The target is a bacterial dTDP-4-dehydrorhamnose 3,5-epimerase.

Target sequence: MGSLISADDMPGVELIRLKSYPDSRGRFLETFRQNWFPGRPTMLQGNRSDSQANVLRGLHFHTKQSDYWYVPQGYVYVGLADLRRGSPTEGKIVGLELGKEDLGLYIPPGVAHGYYAPVAATMTYQVDFYYDNSDEFGVAWDDPELQIPWPLTGGAPILSDRDLANPRVAELDRETIPAYAELPACAF

Starting nanobody, numbered sequentially along the chain: EVQLVESGGGLVQAGGSLRLSCAASGRTSGINKMGWFRQAPGKERTFVARIRVSDGSTYYADSVKGRFTISRDNAKNTVYLQMNSLKPEDTAIYYCAAKVRIMPGLKAIYWGQGTQVTVSS

A model of the two together, with the target as the first chain:
């Protein structure tokens, strides 16, 4: 566990450069189209999170839900950890930045995810399930088995009480973590 | 930047066949996958088929399995869509798409201008 890999190597994770159309007023871009991810479930709910500098959110994972992330303001460092039982990249991690370029990030179920805001930032995300508290799981942001290389800019990051209380990977009930299956969205 | 140019569209009777081509040019060395999407009148663009460059593996939408075959010219960055047993519901603008690795861990999706396929009953 704890080996950093590229996003291309973690099955079902997609990092896409978005196309921007600038003009004298600014720019336009489409941040999401469902047909960029054929065979994957339809996104149903959009969410927005605004974070102060030094905030860390996560890690969270879902057994059913996929996430699609786009950062319209500021930038964040994203940490992913593949918890899926039997995945070719089980236990591997991804670190990447969102917001400095126009990027979209797709995260499948069973991949733990979080982000650190070195500066104030806005995250928007779409999900393919309506909010379901019973599918909101967490894993400790600083789990020594994961070793996500958070680029902390000063002392301890600011987390919610909930995220500070997340269990370590070793404490998770393995039966709640999805077994790996190749998703149809890996097709394109 | 990658450019995609589709060709081979046209009018065909139901039960007939048609072969589409898509030639990729520009910075083609990073192409990871190529595929086809289609947009019927008044509907959203939907996935049809793709081929992965690294191993030639294919994937098809259920609506076209067994009738359509995607293939790639190994010497060129050109993909084909062989469409057999065509039905009126296959009438659409067909778009080529390429998913291209532009840097380690980062991809971009490029689209062609589309080619019209019309299947008359």
């Amino acid at each position: 566990m704890g080996s950093l890999i590229s996003a291309d190597d973690m099955p079902g994770v997609e990092l896409i450069r978005l196309k921007s159309y600038p003009d004298s007023r600014g720019r336009f871009l489409e941040t999401f189209r469902q047909n960029w991810f054929p065979g994957r479930p339809t996104m149903l709910q959009g969410n927005r999170s605004d974070s102060q500098a030094n905030v860390l959110r996560g890690l969270h994972f879902h057994t059913k839900q996929s996430d699609y992330w786009y950062v319209p303001q500021g930038y964040v460092y994203v940490g992913l950890a593949d918890l899926r039982r039997g995945s070719p990249t089980e236990g591997k991690i991804v670190g990447l930045e969102l917001g400095k370029e126009d990027l979209g990030l797709y995260i499948p179920p069973g991949v733990a995810h979080g982000y650190y805001a070195p500066v104030a930032a806005t995250m928007t995300y779409q999900v393919d399930f309506y909010y379901d508290n019973s599918d909101e799981f967490g894993v400790a942001w600083d789990d020594p088995e994961l070793q996500i290389p958070w680029p902390l800019t000063g002392g301890a990051p600011i987390l919610s009480d909930r995220d500070l209380a997340n269990p370590r990977v070793a404490e998770l009930d393995r039966e709640t973590i999805p077994a790996y299956a190749e998703l149809p969205a890996c097709a394109f | 930047e990658v450019q995609l140019v589709e060709s081979g569209g046209g009018l065909v009777q139901a039960g007939g066949s048609l072969r589409l081509s898509c030639a990729a040019s520009g910075r083609t060395s990073g192409i990871n996958k190529m595929g086809w999407f289609r947009q019927a009148p008044g509907k959203e663009r939907t996935f049809v088929a793709r081929i992965r460059v690294s191993d030639g593996s294919t994937y098809y939408a259920d609506s076209v399995k067994g009738r359509f075959t995607i293939s790639r010219d190994n010497a060129k960055n050109t993909v084909y869509l062989q469409m057999n047993s065509l039905k009126p519901e296959d009438t659409a603008i067909y778009y080529c798409a390429a998913k291209v690795r532009i840097m380690p861990g980062l991809k971009a999706i490029y689209w062609g201008q589309g080619t019209q396929v019309t299947v008359s009953s």

All structures and binding effects here are computational predictions, with no experimental measurement behind them.

Round 1 applies Lys107→Thr/Tyr110→Ser to the nanobody, and predicted affinity decreases sharply. In CDR3, Lys107 has a salt bridge to the target's Asp8 and backbone hydrogen bonds to its Leu15 and Arg17, while Tyr110 has no stable contact. The variant cannot be placed reliably, so the starting design remains the current lead.

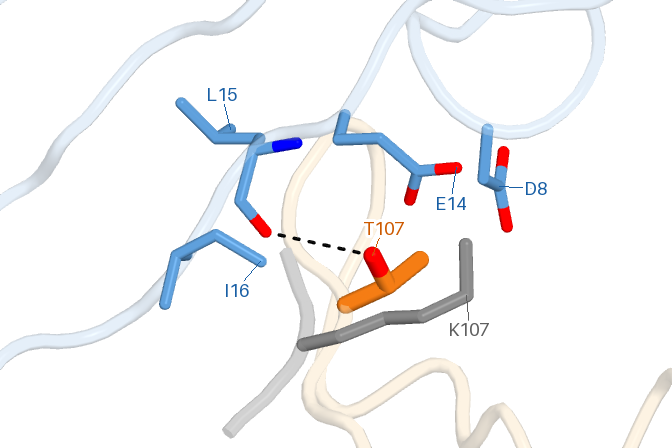
Lys107→Thr near the target's Asp8, Glu14, Leu15 and Ile16, with the old side chain gray, the new one orange and target residues blue. Here and below, any dashes link polar atoms that lie close in one sampled model; the text follows the consensus of the predictions, so the two can differ.

Gly35→Arg/Arg50→His/Ala98→Gly, in round 2, is predicted to be strongly deleterious. CDR2's Arg50 lies against the target's Ala187 and Phe188 and hydrogen-bonds to the Ala187 backbone; the other two residues only graze Phe188. Histidine may be too short for that bond, but no dependable model emerges to check.

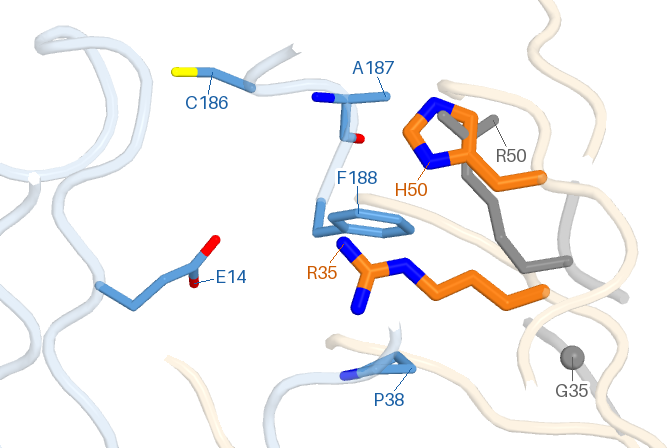
Arg50→His and Gly35→Arg near the target's Cys186, Ala187 and Phe188.

Round 3, Ala98→Thr/Met103→Pro, is superior by the score and becomes the current lead. Local contacts do not explain why: position 98 still just brushes the target's Phe188, and 103 stays unengaged. Proline may stiffen CDR3. The nanobody shifts, its Phe47 reaching the target's Pro184 and Ala185 while its Gly105 loses backbone hydrogen bonds to the target's Ser6 and Asp8.

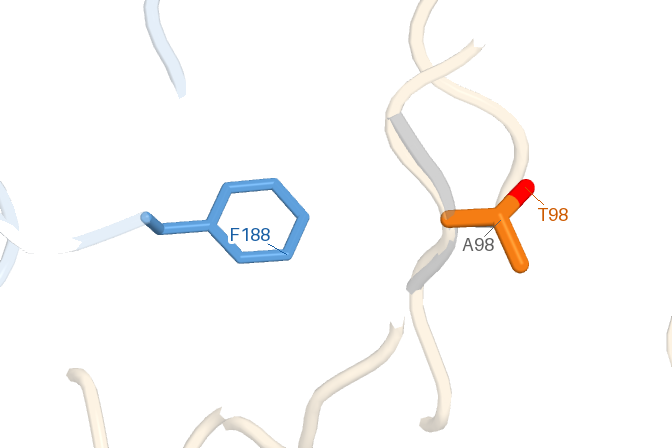
Ala98→Thr beside the target's Phe188, with the old binder superposed on the new pose.

With Arg52→Tyr/Ala108→Ile in round 4, predicted affinity decreases greatly, and the pair is dropped. Neither original residue touches the target consistently and the variant's position is uncertain, leaving the loss unexplained.

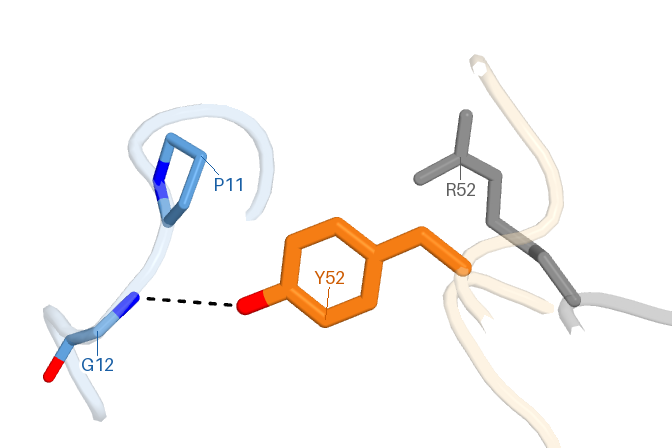
Arg52→Tyr near the target's Pro11 and Gly12.

Round 5 combines Pro104→Thr/Lys107→Thr/Ala108→Ile, which is predicted to be highly beneficial and becomes the current lead. The pose moves, and Ile108 lies across the target's Leu15, Ile16 and Arg17, a stretch of strand that alanine did not engage. Position 104 goes from skimming the target's Arg17 to resting on its Leu96. Position 107 trades salt bridges with the target's Asp8 and Glu14 for a hydrogen bond to its Asp9. Added nonpolar burial plausibly outweighs the lost charge pairs. Thr107 and Ile108 each appeared in a losing round, so their value seems to depend on the accompanying changes.

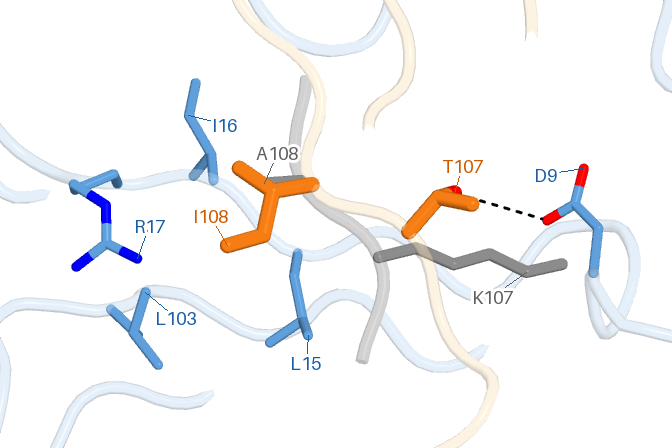
Lys107→Thr and Ala108→Ile by the target's Asp9, Leu15, Ile16 and Arg17, with the old binder superposed on the new pose.

Pro103→Met/Thr107→Lys/Ile108→Val, in round 6, is far inferior by the score and is discarded. It restores two starting residues, replacing the threonine that bonds to the target's Asp9, and trims the side chain covering the target's Leu15 to Arg17. Either could matter, but the complex is too uncertain to say.

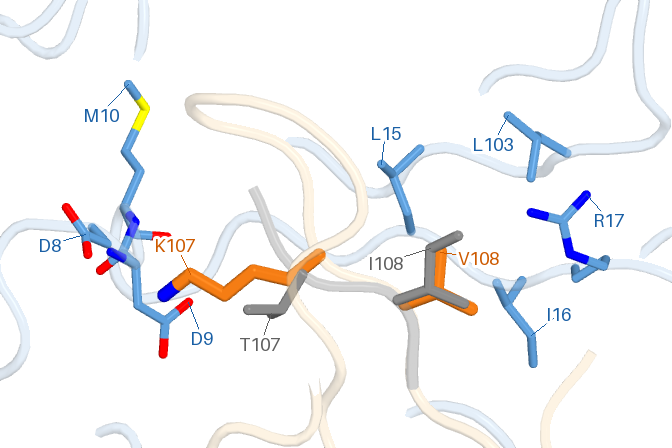
Thr107→Lys and Ile108→Val near the target's Asp9 and Leu15 to Arg17, with the variant superposed on the earlier pose.

In round 7, Gly35→Tyr/Tyr59→Glu/Thr107→Ser increases predicted affinity and is carried forward as the current lead. CDR1's Tyr35 sets a ring against the target's Phe188, which glycine hardly reached, while the nanobody's Lys33, Phe47 and Arg50 let go of it. CDR2's Glu59 gives up tyrosine's contact with the target's Ala187. Ser107 keeps the hydrogen bond to the target's Asp9, which also gains a salt bridge from the nanobody's Arg101. The aromatic contact and new charge pair may both help, though no change can be credited alone.

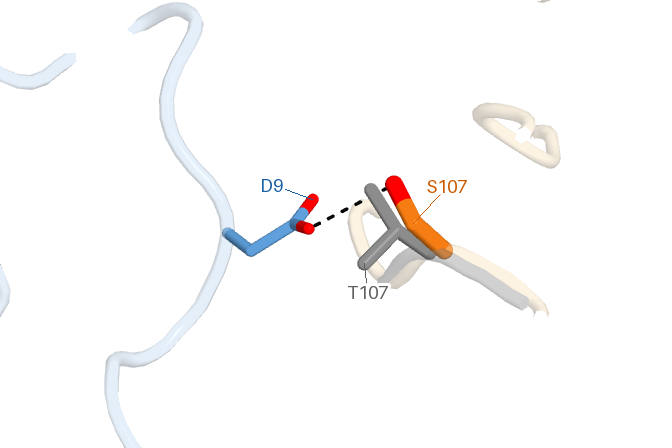
Thr107→Ser beside the target's Asp9.

Round 8 tries Ala97→Val/Leu106→Ser, and predicted affinity decreases steeply, so the current lead stands. Valine still meets the target's Phe188, as alanine did. Leu106, however, sits among the target's Val13, Leu15, Val94 and Leu96, whereas serine merely brushes the target's Ala7 as the pose shifts. Leaving that hydrophobic patch uncovered is the likelier cost.

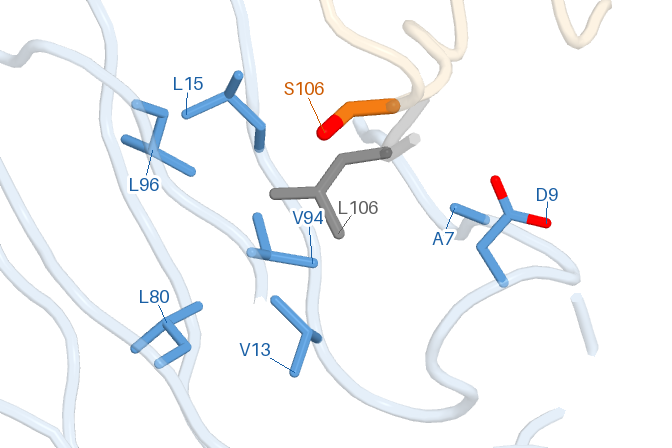
Leu106→Ser with the target's Ala7, Val13, Leu15, Val94 and Leu96.

The round 9 set, Leu106→Met/Ser107→Thr/Tyr110→Phe, is predicted to be strongly deleterious and is not kept. These mild substitutions affect contacts with the target's hydrophobic patch, Asp9 and Arg17, respectively, and yield no trustworthy model. Thr107 worked in an earlier lead, so suspicion falls more on the flexible methionine or the missing tyrosine hydroxyl.

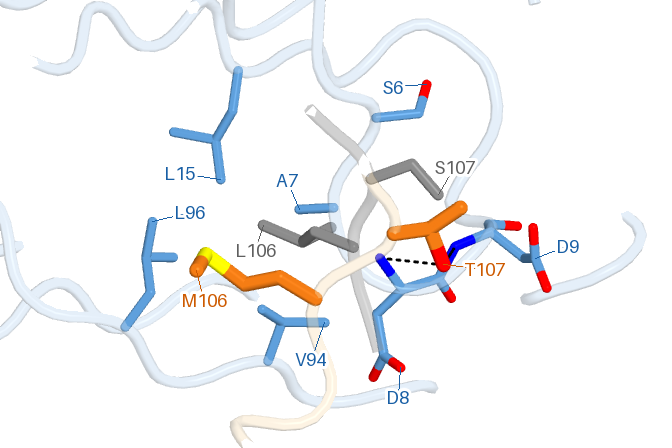
Leu106→Met and Ser107→Thr near the target's Asp9, Leu15, Val94 and Leu96.

Round 10, Tyr35→Asp/Leu106→Ile/Ile109→Asp, is much inferior by the score and is set aside. Ile109 contacts the target's Glu14, Ile16, Phe37 and Phe188 and pairs with the backbone of its Leu15. Aspartates at 35 and 109 would bring charge to largely nonpolar surfaces, and isoleucine branches differently from Leu106. These remain inferences, since no binding mode is resolved.

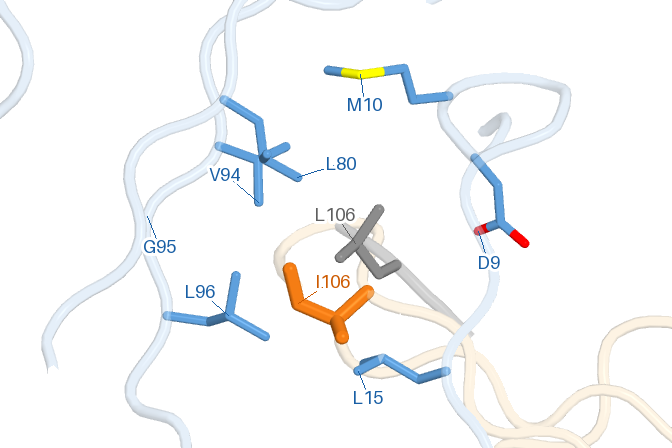
Leu106→Ile near the target's Leu15, Leu80, Val94 and Leu96, with the variant superposed on the earlier pose.

Predicted affinity decreases markedly with Arg52→Gly/Gly105→Asp/Ser107→Glu in round 11, and the changes are dropped. Position 52 stays out of contact. Asp105 loses glycine's backbone hydrogen bond to the target's Lys92, while Glu107 forfeits the bond to the target's Asp9 and sits near its Asp8. The salt bridge from the nanobody's Arg101 also goes. Repulsion by this acidic target loop probably contributes.

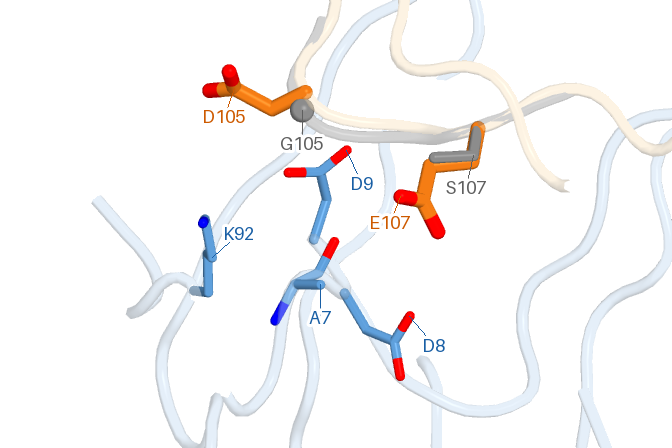
Gly105→Asp and Ser107→Glu with the target's Asp8, Asp9 and Lys92.

Round 12 introduces Gly105→Glu/Ser107→Arg, predicted to be severely deleterious, and the current lead is unchanged. Arg107 does form a salt bridge with the target's Asp8, but Glu105 makes no lasting contact, and the nanobody's Glu1 and Arg101 lose their bridges to the target's Arg17 and Asp9. One complementary charge apparently cannot repay those losses.

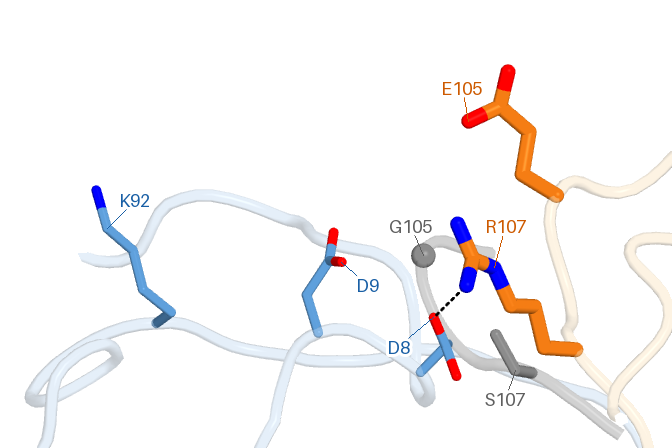
Ser107→Arg and Gly105→Glu with the target's Asp8, Asp9 and Lys92.

Lys99→Asn/Thr104→Phe, in round 13, is far inferior by the score and is not adopted. Short, neutral asparagine loses lysine's salt bridge to the target's Glu14 and its contact with the target's Phe188. Phe104 only skims the target's Lys92, Val94 and Gly95, instead of resting on its Leu96. Both losses could contribute.

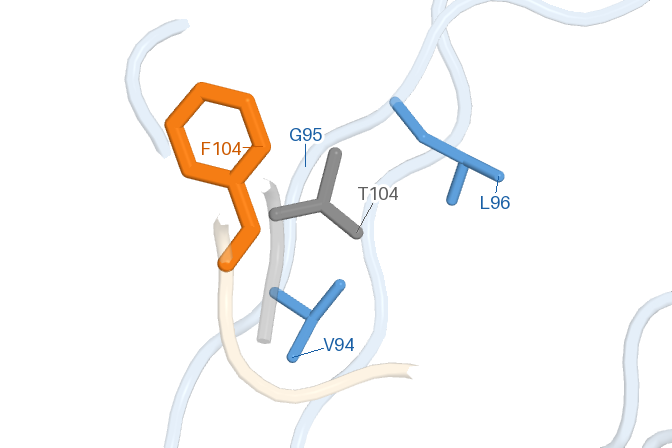
Thr104→Phe beside the target's Val94, Gly95 and Leu96.

For round 14's Arg50→Phe/Thr104→Tyr/Ser107→Tyr, predicted affinity decreases substantially, leaving the current lead in place. Position 50 loses a faint contact with the target's Ala187. Tyr104 does lie against the target's Gly95 and Leu96, and Tyr107 against its Asp9, but Asp9 loses both the hydrogen bond from 107 and the salt bridge from 101. Bulk seems a poor substitute for these polar contacts.

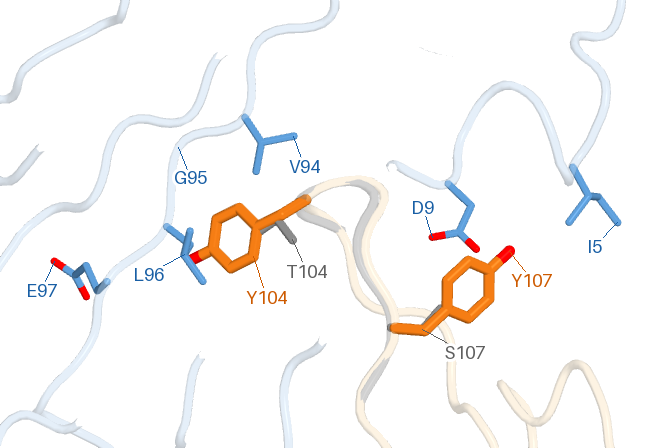
Thr104→Tyr and Ser107→Tyr with the target's Asp9, Gly95 and Leu96.

Round 15 brings Tyr35→Glu/Arg101→Ser/Gly105→Thr, which is predicted to be highly deleterious and is discarded. Glu35 scarcely reaches the target's Phe188. Ser101 escapes arginine's like-charge encounter with the target's Lys92, but surrenders the salt bridge to its Asp9 and a hydrogen bond to its Ala7 backbone. Thr105 loses the backbone bond to the target's Lys92. New contacts from binder positions 39, 106 and 107 appear not to compensate.

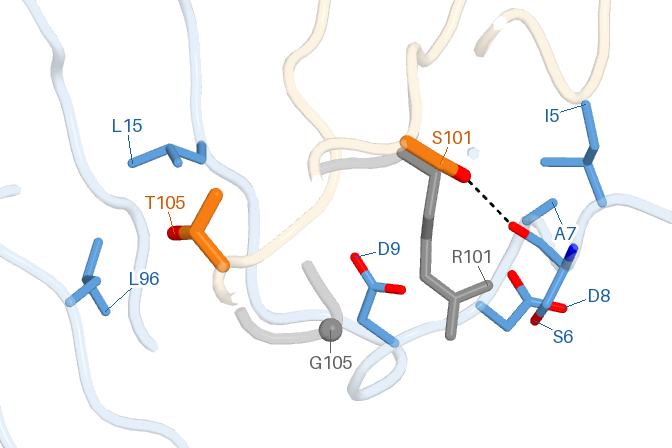
Arg101→Ser and Gly105→Thr near the target's Ser6, Ala7, Asp9 and Leu96.

Thr104→Ile/Gly105→Arg/Ile108→Tyr, in round 16, is greatly inferior by the score and is left behind. All three enlarge residues that already meet the target, at its Leu96, its Lys92 and its Leu15 to Arg17 strand. Crowding is plausible, though no credible placement is found.

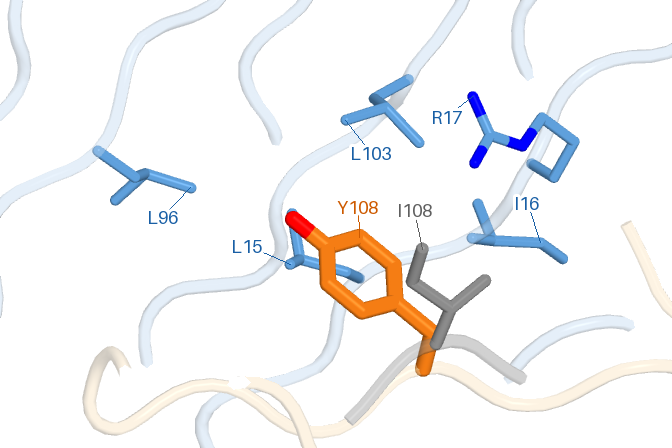
Ile108→Tyr near the target's Leu15, Ile16 and Arg17, with the variant superposed on the earlier pose.

In round 17, Thr104→Tyr/Tyr110→Asn decreases predicted affinity and is not kept. Tyr104 leaves the target's Leu96 and only grazes its Val94 and Gly95, while Asn110 loses the ring's contact with the target's Arg17. A new salt bridge from the nanobody's Arg101 to the target's Asp8 seems insufficient to offset this.

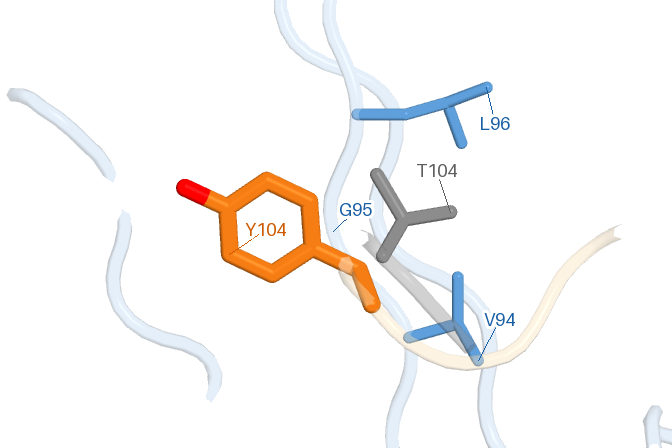
Thr104→Tyr beside the target's Val94, Gly95 and Leu96.

The best design is the round 7 lead, far superior to the start by the score and with a confidently modelled interface. It carries Gly35→Tyr/Tyr59→Glu/Ala98→Thr/Met103→Pro/Pro104→Thr/Lys107→Ser/Ala108→Ile.

Final sequence: EVQLVESGGGLVQAGGSLRLSCAASGRTSGINKMYWFRQAPGKERTFVARIRVSDGSTEYADSVKGRFTISRDNAKNTVYLQMNSLKPEDTAIYYCATKVRIPTGLSIIYWGQGTQVTVSS

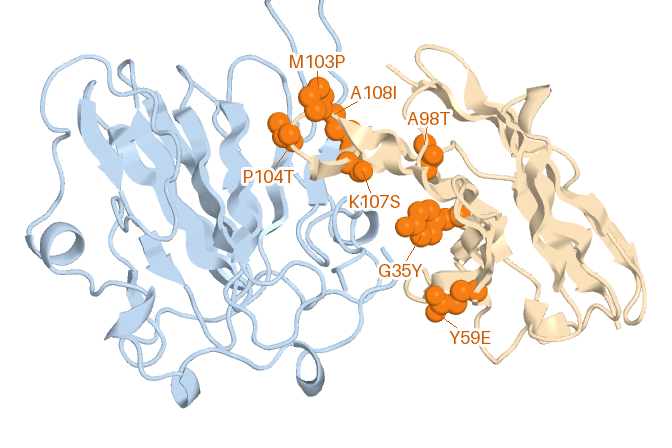
The final complex, with the target pale blue, the nanobody pale orange and side chains that differ from the start as orange spheres.

Every round changes several residues, so preferences at single positions are inferred. The predictions favor a CDR3 with a branched hydrophobic core: Leu106 in the target's Val13, Leu15, Val94 and Leu96 patch, and Ile108 and Ile109 along its Glu14 to Arg17 strand. They favor compact residues around that core, namely threonine at 104, glycine at 105 and a small hydroxyl at 107 for the target's Asp9. Long basic side chains at 99 and 101 pair with the target's Glu14 and Asp9, while the nanobody's Glu1 and Tyr110 meet the target's Arg17. The target's Phe188 is covered by the nanobody's Tyr35, Phe37, Ala97 and Trp111, suggesting a preference for mainly aromatic surroundings. The predictions argue against acids at 35, 107 or 109, bulky residues at 104 or 107, and any of the tested replacements for Gly105 or Leu106.